Scientist: What is the target?

Colleague: It is a carrier domain-containing protein from Nocardioidaceae, possibly just one domain of it. The site spans helices and adjoining loops, mixing hydrophobic and charged side chains.

Scientist: The target sequence is: MDPRRVRQVAELVELVTGTPAGDVRPEHRFVDDLRVDSLSMIEVLEGFERRLGVRVPDAVTRELVHVGDLVDFLAHQERRTPGA

The starting binder, a 123-residue nanobody, is: QVQLVETGGGLVQAGGSLRLSCAASGSTYSDDTQGWFRQAPGKEREFVATINWNPGSTYYADSVKGRFTISRDNGKNMVYLQMHSLKPEDTAIYYCAAFIITDGDPGTFLFYWGQGTQVTVSS

This is the structural model for those sequences.
Amino acid sequence: MDPRRVRQVAELVELVTGTPAGDVRPEHRFVDDLRVDSLSMIEVLEGFERRLGVRVPDAVTRELVHVGDLVDFLAHQERRTPGA
Amino acid sequence: QVQLVETGGGLVQAGGSLRLSCAASGSTYSDDTQGWFRQAPGKEREFVATINWNPGSTYYADSVKGRFTISRDNGKNMVYLQMHSLKPEDTAIYYCAAFIITDGDPGTFLFYWGQGTQVTVSS
């Protein structure tokens, strides 16, 4: 897992939740470990789009359990099929 | 599970007002977060407003603050978006959404979306 992408996501989590980015791990769960509520998660995803220029589809949002899941989504955007 | 149906869209002149309604059915819960998103032609879907059930806190996109008001009637399973001072740039399909955090398997976000209602603001 690319540490750069982990840091990018962790910084977004810090902006929304106040949890220091250095304490945010890929294995942390948004709900159960970081206590992110739905509105905070929307704020994370809006920040993700603004900073990285990549929208997270609602179908993908339903499968985001861990910080690492969002990091993995970012990685897959580099391989995204155009026009899909 | 949750089904959402928007009503109240239409054609309105700039400066006008509309009220959108969202009826929820199915397995809705009183502690859900509900909201409105919109998608203009050729643009990505964007956040407009949300309302938490408890304590009823509301949040708005900067572009609509002071012009739009979200409210909730839990007795009727209804969420409303009151829109004032409408601008041509508010033209979009408006989607009602419900956001549920699941327990015990593991905690995830379930986002439910309505079919959308068209709002067209003419200059």

Colleague: Numbering runs sequentially along each chain, not by an antibody scheme. All structures and binding effects here are computed, not measured. Each round makes a substitution in the parent sequence, the best binder so far.

Scientist: The binder's F109, in CDR3, rests against target F30, V31, S38 and M41. Does F109->T strengthen binding?

Colleague: No, predicted binding gets much weaker, so F109 stays. The variant has no reliable placement. Threonine is probably too small and polar to cover this hydrophobic patch.

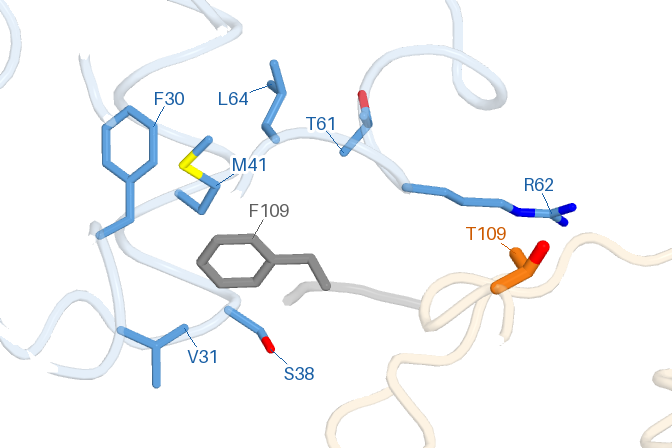
F109->T on the parent pose near target F30, V31, S38 and M41, with the old side chain gray, the new one orange and target residues blue. Only one of the repeated predictions is pictured each time, with dashes for its possible hydrogen bonds; a bond that most other predictions lack is treated as absent in the text.

Scientist: CDR3's F99 contacts target S38 and I42. Should I expect F99->K to leave binding intact, or change it?

Colleague: Expect a large change for the worse, so it is dropped. The binder's position becomes uncertain, perhaps because a charge is costly to bury beside target I42.

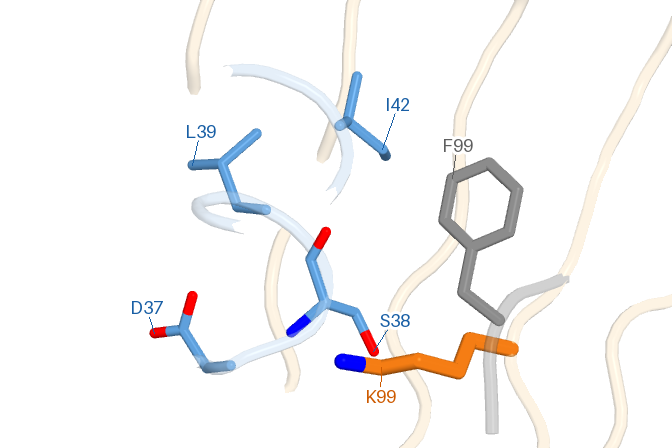
F99->K on the parent pose near target S38 and I42.

Scientist: T50, in CDR2, only grazes target L39 and I42. Does T50->R sacrifice binding strength?

Colleague: Yes, a great deal of predicted strength, and T50 stays. No dependable complex emerges. A light contact need not mean spare room, and arginine may be too bulky and charged here.

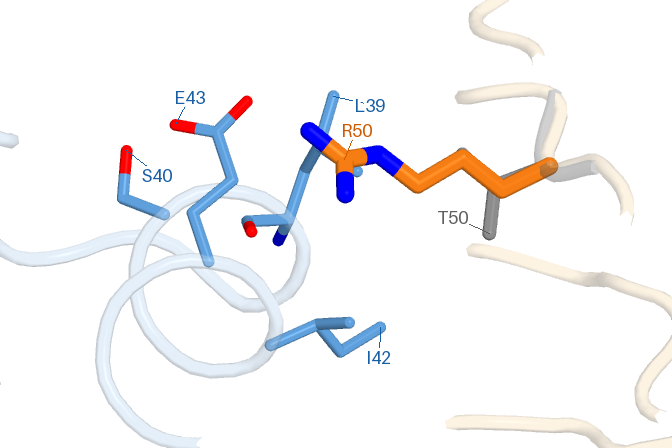
T50->R on the parent pose near target L39, I42 and E43.

Scientist: CDR3's I101 lies against target V31 and D37. Is I101->S better, worse or a tie?

Colleague: Far worse in the prediction, so it is discarded. The arrangement is too uncertain to read, but serine presumably cannot replace isoleucine's hydrophobic contact with target V31.

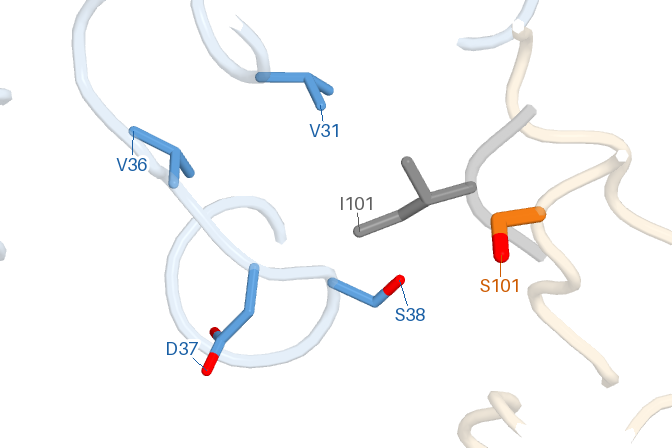
I101->S on the parent pose near target V31 and D37.

Scientist: L110, also in CDR3, has no consistent contact with the target. Does L110->Q strengthen binding?

Colleague: Yes, predicted binding strengthens, and Q110 joins the parent sequence. It touches target R62, while the binder's R45 loses a like-charge encounter with target R55. A polar side chain may suit this charged edge better than leucine.

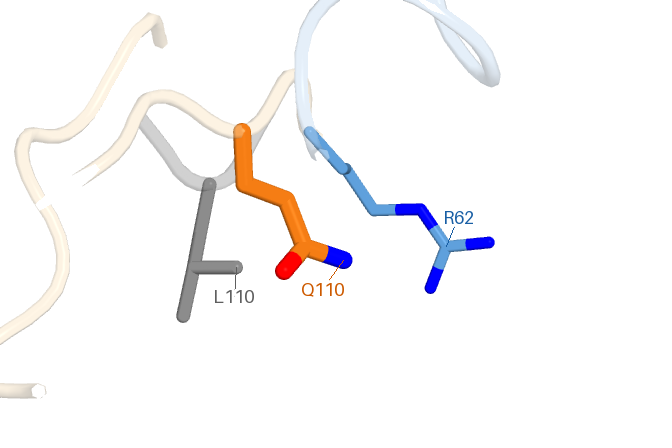
L110->Q beside target R62.

Scientist: In this parent, CDR2's Y59 lies against target E43 and E46. Should I expect Y59->S to change binding?

Colleague: Expect a change for the worse, so Y59 stays. Serine makes no lasting contact, probably being too short. The binder's F109 gains target V36 and S38, but its T33 loses contacts with target S38 and L39.

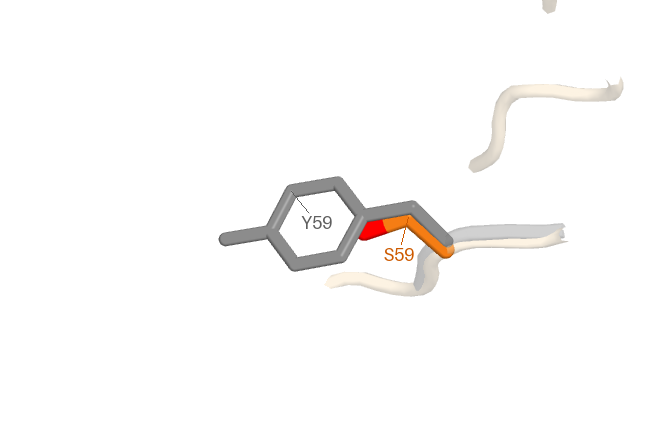
Y59->S with the old binder laid onto the new pose, and no target residue close enough to draw.

Scientist: CDR1's T33 touches target S38 and L39, hydrogen bonding to S38 and to the backbone of L39. Does T33->A sacrifice strength?

Colleague: No, predicted strength improves, and A33 is carried forward. Alanine keeps touching both residues without those hydrogen bonds. Elsewhere in the binder, T50 meets target L39, F99 gains a backbone hydrogen bond to target S38, and F109 contacts S38 as I101 leaves it. The smaller residue may let its neighbours settle more favorably.

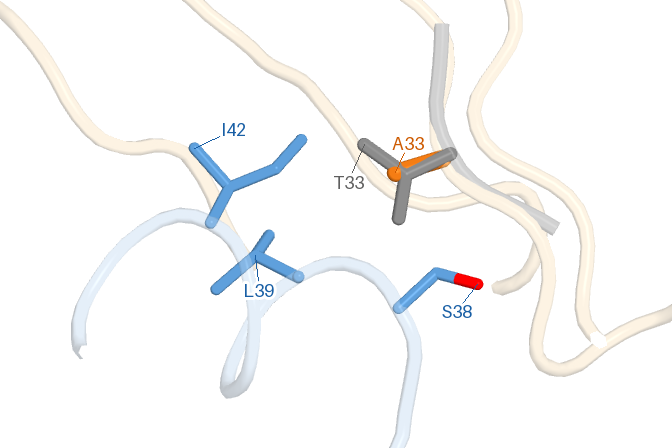
T33->A near target S38, L39 and I42.

Scientist: Back at the binder's Y59, against target E43 and E46, how would you tag Y59->I?

Colleague: Worse, as modelled, and it is not kept. Isoleucine touches target L39 and E43 but misses E46. The binder's A33 and T50 lose target L39, and its D62 loses target R50. Hydrophobicity alone apparently cannot replace tyrosine's reach and shape.

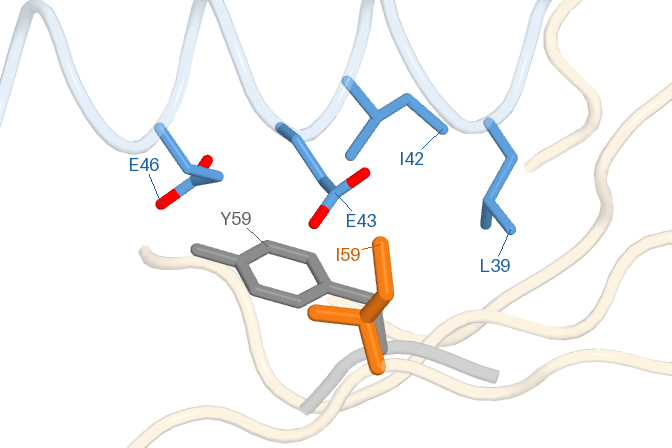
Y59->I near target L39, E43 and E46.

Scientist: Does Y59->K, beside those same target glutamates, strengthen binding?

Colleague: No, computed binding gets much weaker, so tyrosine remains. Lysine touches target E43 without forming a salt bridge. The binder's D62 and T108 lose target R50 and R62 respectively, and its E44 nears the like-charged target E49. Opposite charge seems a poor replacement for a broad ring.

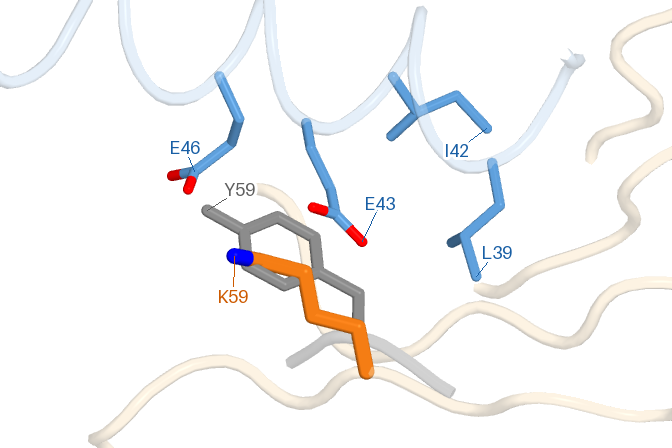
Y59->K near target E43 and E46.

Scientist: CDR3's F111 currently rests on target D58. Should I expect F111->G to leave binding intact?

Colleague: Expect it to get much worse, so F111 is retained. The binder finds no convincing position. Removing the side chain probably leaves a gap and may loosen the loop.

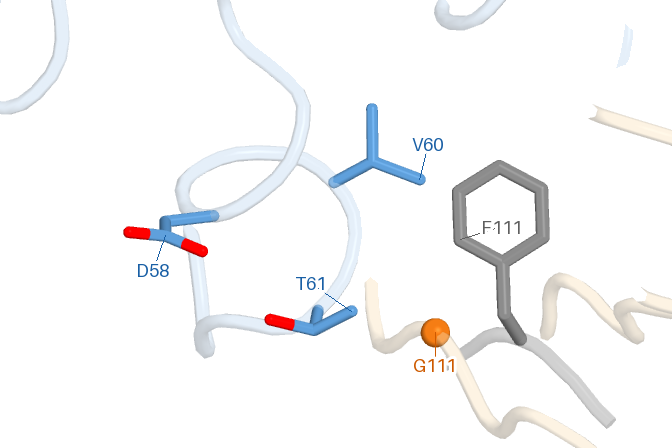
F111->G near target D58, V60 and T61.

Scientist: Does Y59->N, at the binder's contact with target E43 and E46, sacrifice strength?

Colleague: Yes, predicted strength falls sharply, and the parent sequence stands. No trustworthy structure results. Like serine, isoleucine and lysine, asparagine lacks the ring that may be needed to span both glutamates.

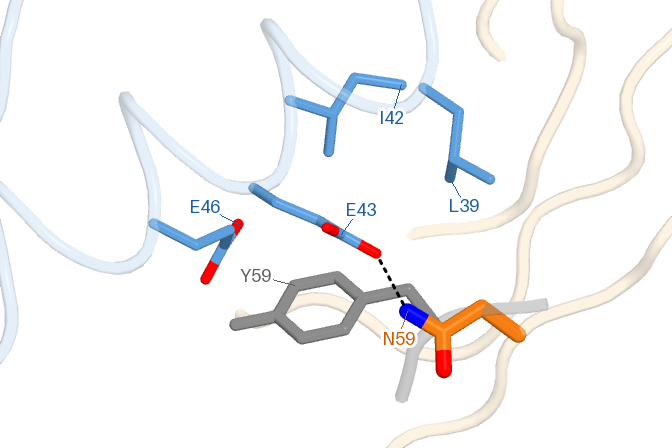
Y59->N near target E43 and E46.

Scientist: The binder's F99 now touches target S38, M41 and I42, with a backbone hydrogen bond to S38. Better, worse or tie for F99->N?

Colleague: Much worse by prediction, and it is set aside. The complex is poorly defined. Asparagine is neutral, so together with lysine it suggests that this spot disfavors polar groups generally.

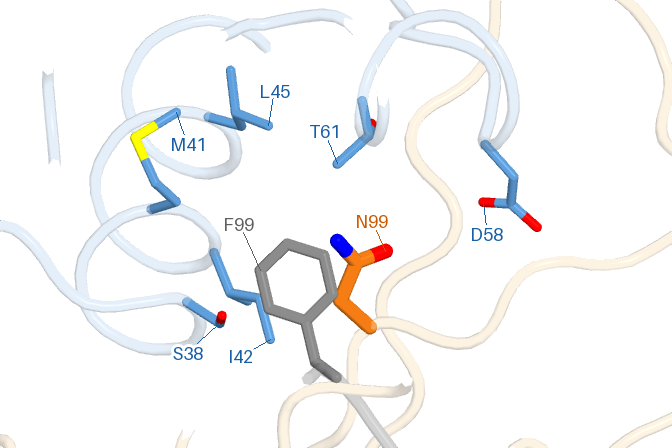
F99->N near target S38, M41 and I42.

Scientist: Starting from those same contacts, does F99->L strengthen binding?

Colleague: Yes, it strengthens modelled binding, and L99 enters the parent sequence. Leucine keeps all those contacts, including the hydrogen bond. The binder's F111 gains target L45, and its R45 forms a salt bridge with target D58, though it again approaches target R55. The binder's D62 loses target R50. The position seems to need hydrophobicity without needing a ring, and less bulk may help neighbouring residues fit.

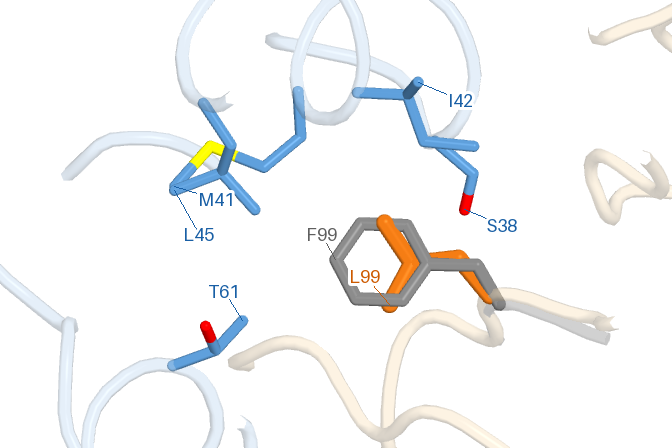
F99->L near target S38, M41, I42 and L45.

Scientist: CDR3's P106 sits against target V65. Should I expect P106->G to change binding?

Colleague: Expect binding to stay about the same, so the parent keeps proline. Glycine only brushes target R29, V31, D32 and V65. The binder's G107 loses its backbone hydrogen bond to target D32, but its D105 escapes that residue's like charge, and its F109 gains a backbone hydrogen bond with target R62. These changes may roughly cancel.

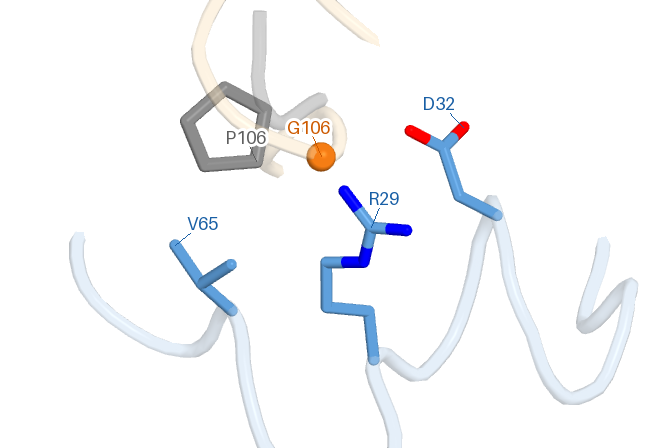
P106->G near target R29, D32 and V65.

Scientist: The binder's F109 now covers target V31, V36, S38 and M41. Does F109->Q sacrifice strength?

Colleague: Yes, the predicted loss is large, so F109 stays. The binder cannot be placed with confidence. Glutamine is longer than threonine and also fares badly, suggesting that the patch needs a broad nonpolar surface.

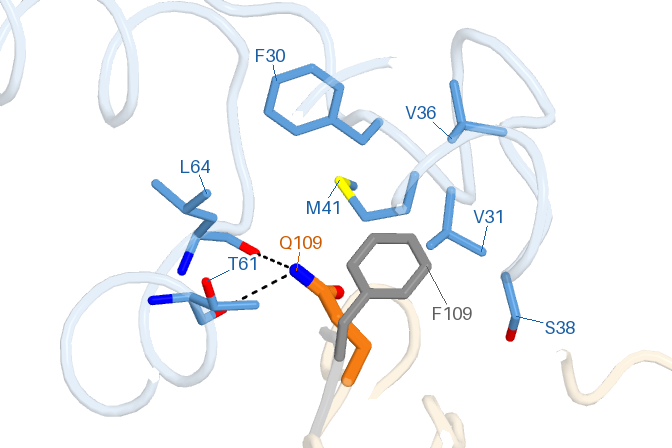
F109->Q near target V31, V36, S38 and M41.

Scientist: CDR3's T102 makes no persistent target contact. How would you tag T102->L?

Colleague: A predicted tie, and it is not adopted. Leucine makes no persistent contact either, although the binder's T108 loses a hydrogen bond to the backbone of target R62. Extra hydrophobic surface probably offers little without a partner.

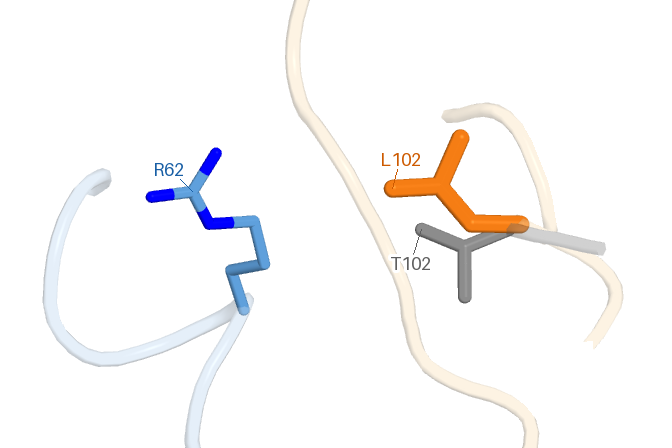
T102->L with target R62.

Scientist: The binder's F111 now touches target L45, D58 and T61. Does F111->S strengthen binding?

Colleague: No, predicted binding gets much weaker, so F111 remains. Serine hydrogen bonds to target D58 but gives up L45 and T61, and the binder's T108 stops resting against target R62. As with glycine, the missing bulk is the likely cost, and the hydrogen bond does not repay it.

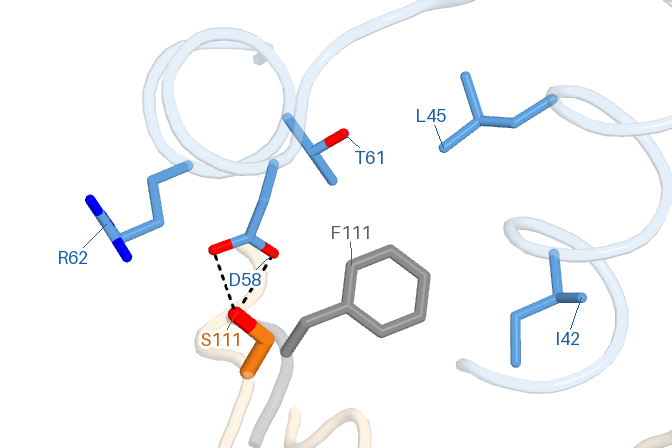
F111->S near target L45, D58 and T61.

Scientist: Which design is best overall?

Colleague: The one carrying L110->Q, T33->A and F99->L. It is predicted to bind far better than the starting nanobody, with a confidently modelled interface. Its sequence is: QVQLVETGGGLVQAGGSLRLSCAASGSTYSDDAQGWFRQAPGKEREFVATINWNPGSTYYADSVKGRFTISRDNGKNMVYLQMHSLKPEDTAIYYCAALIITDGDPGTFQFYWGQGTQVTVSS

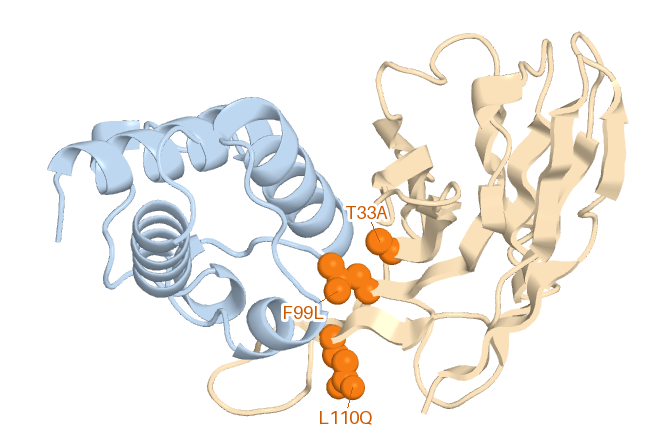
The final complex, with the target pale blue, the binder pale orange and the side chains that differ from the start as orange spheres.

Scientist: What does this target want from a binder?

Colleague: The predictions favor hydrophobic CDR3 side chains at the centre. Binder F109 covers target V31, V36 and M41, I101 meets target V31, and F111 spans target L45, D58 and T61. At binder position 99, against target M41 and I42, leucine is preferred to phenylalanine. In CDR2, tyrosine at 59, across target E43 and E46, beats every alternative tried.

Near target S38 and L39, the predictions favor a small alanine at binder position 33, and threonine over arginine at 50. Glutamine is favored over leucine at 110, though its contact with target R62 does not persist in the final model. Binder positions 102 and 106 tolerate the substitutions tried. Binder R45 and W113 make polar contacts with target D58, and T108 hydrogen bonds to the target backbone, but no substitution tests them directly.

The predictions argue against shrinking the central hydrophobic residues to glycine or replacing them with polar ones. They also warn against adding a charge just because an opposite one is nearby, or valuing a hydrogen bond above a good fit.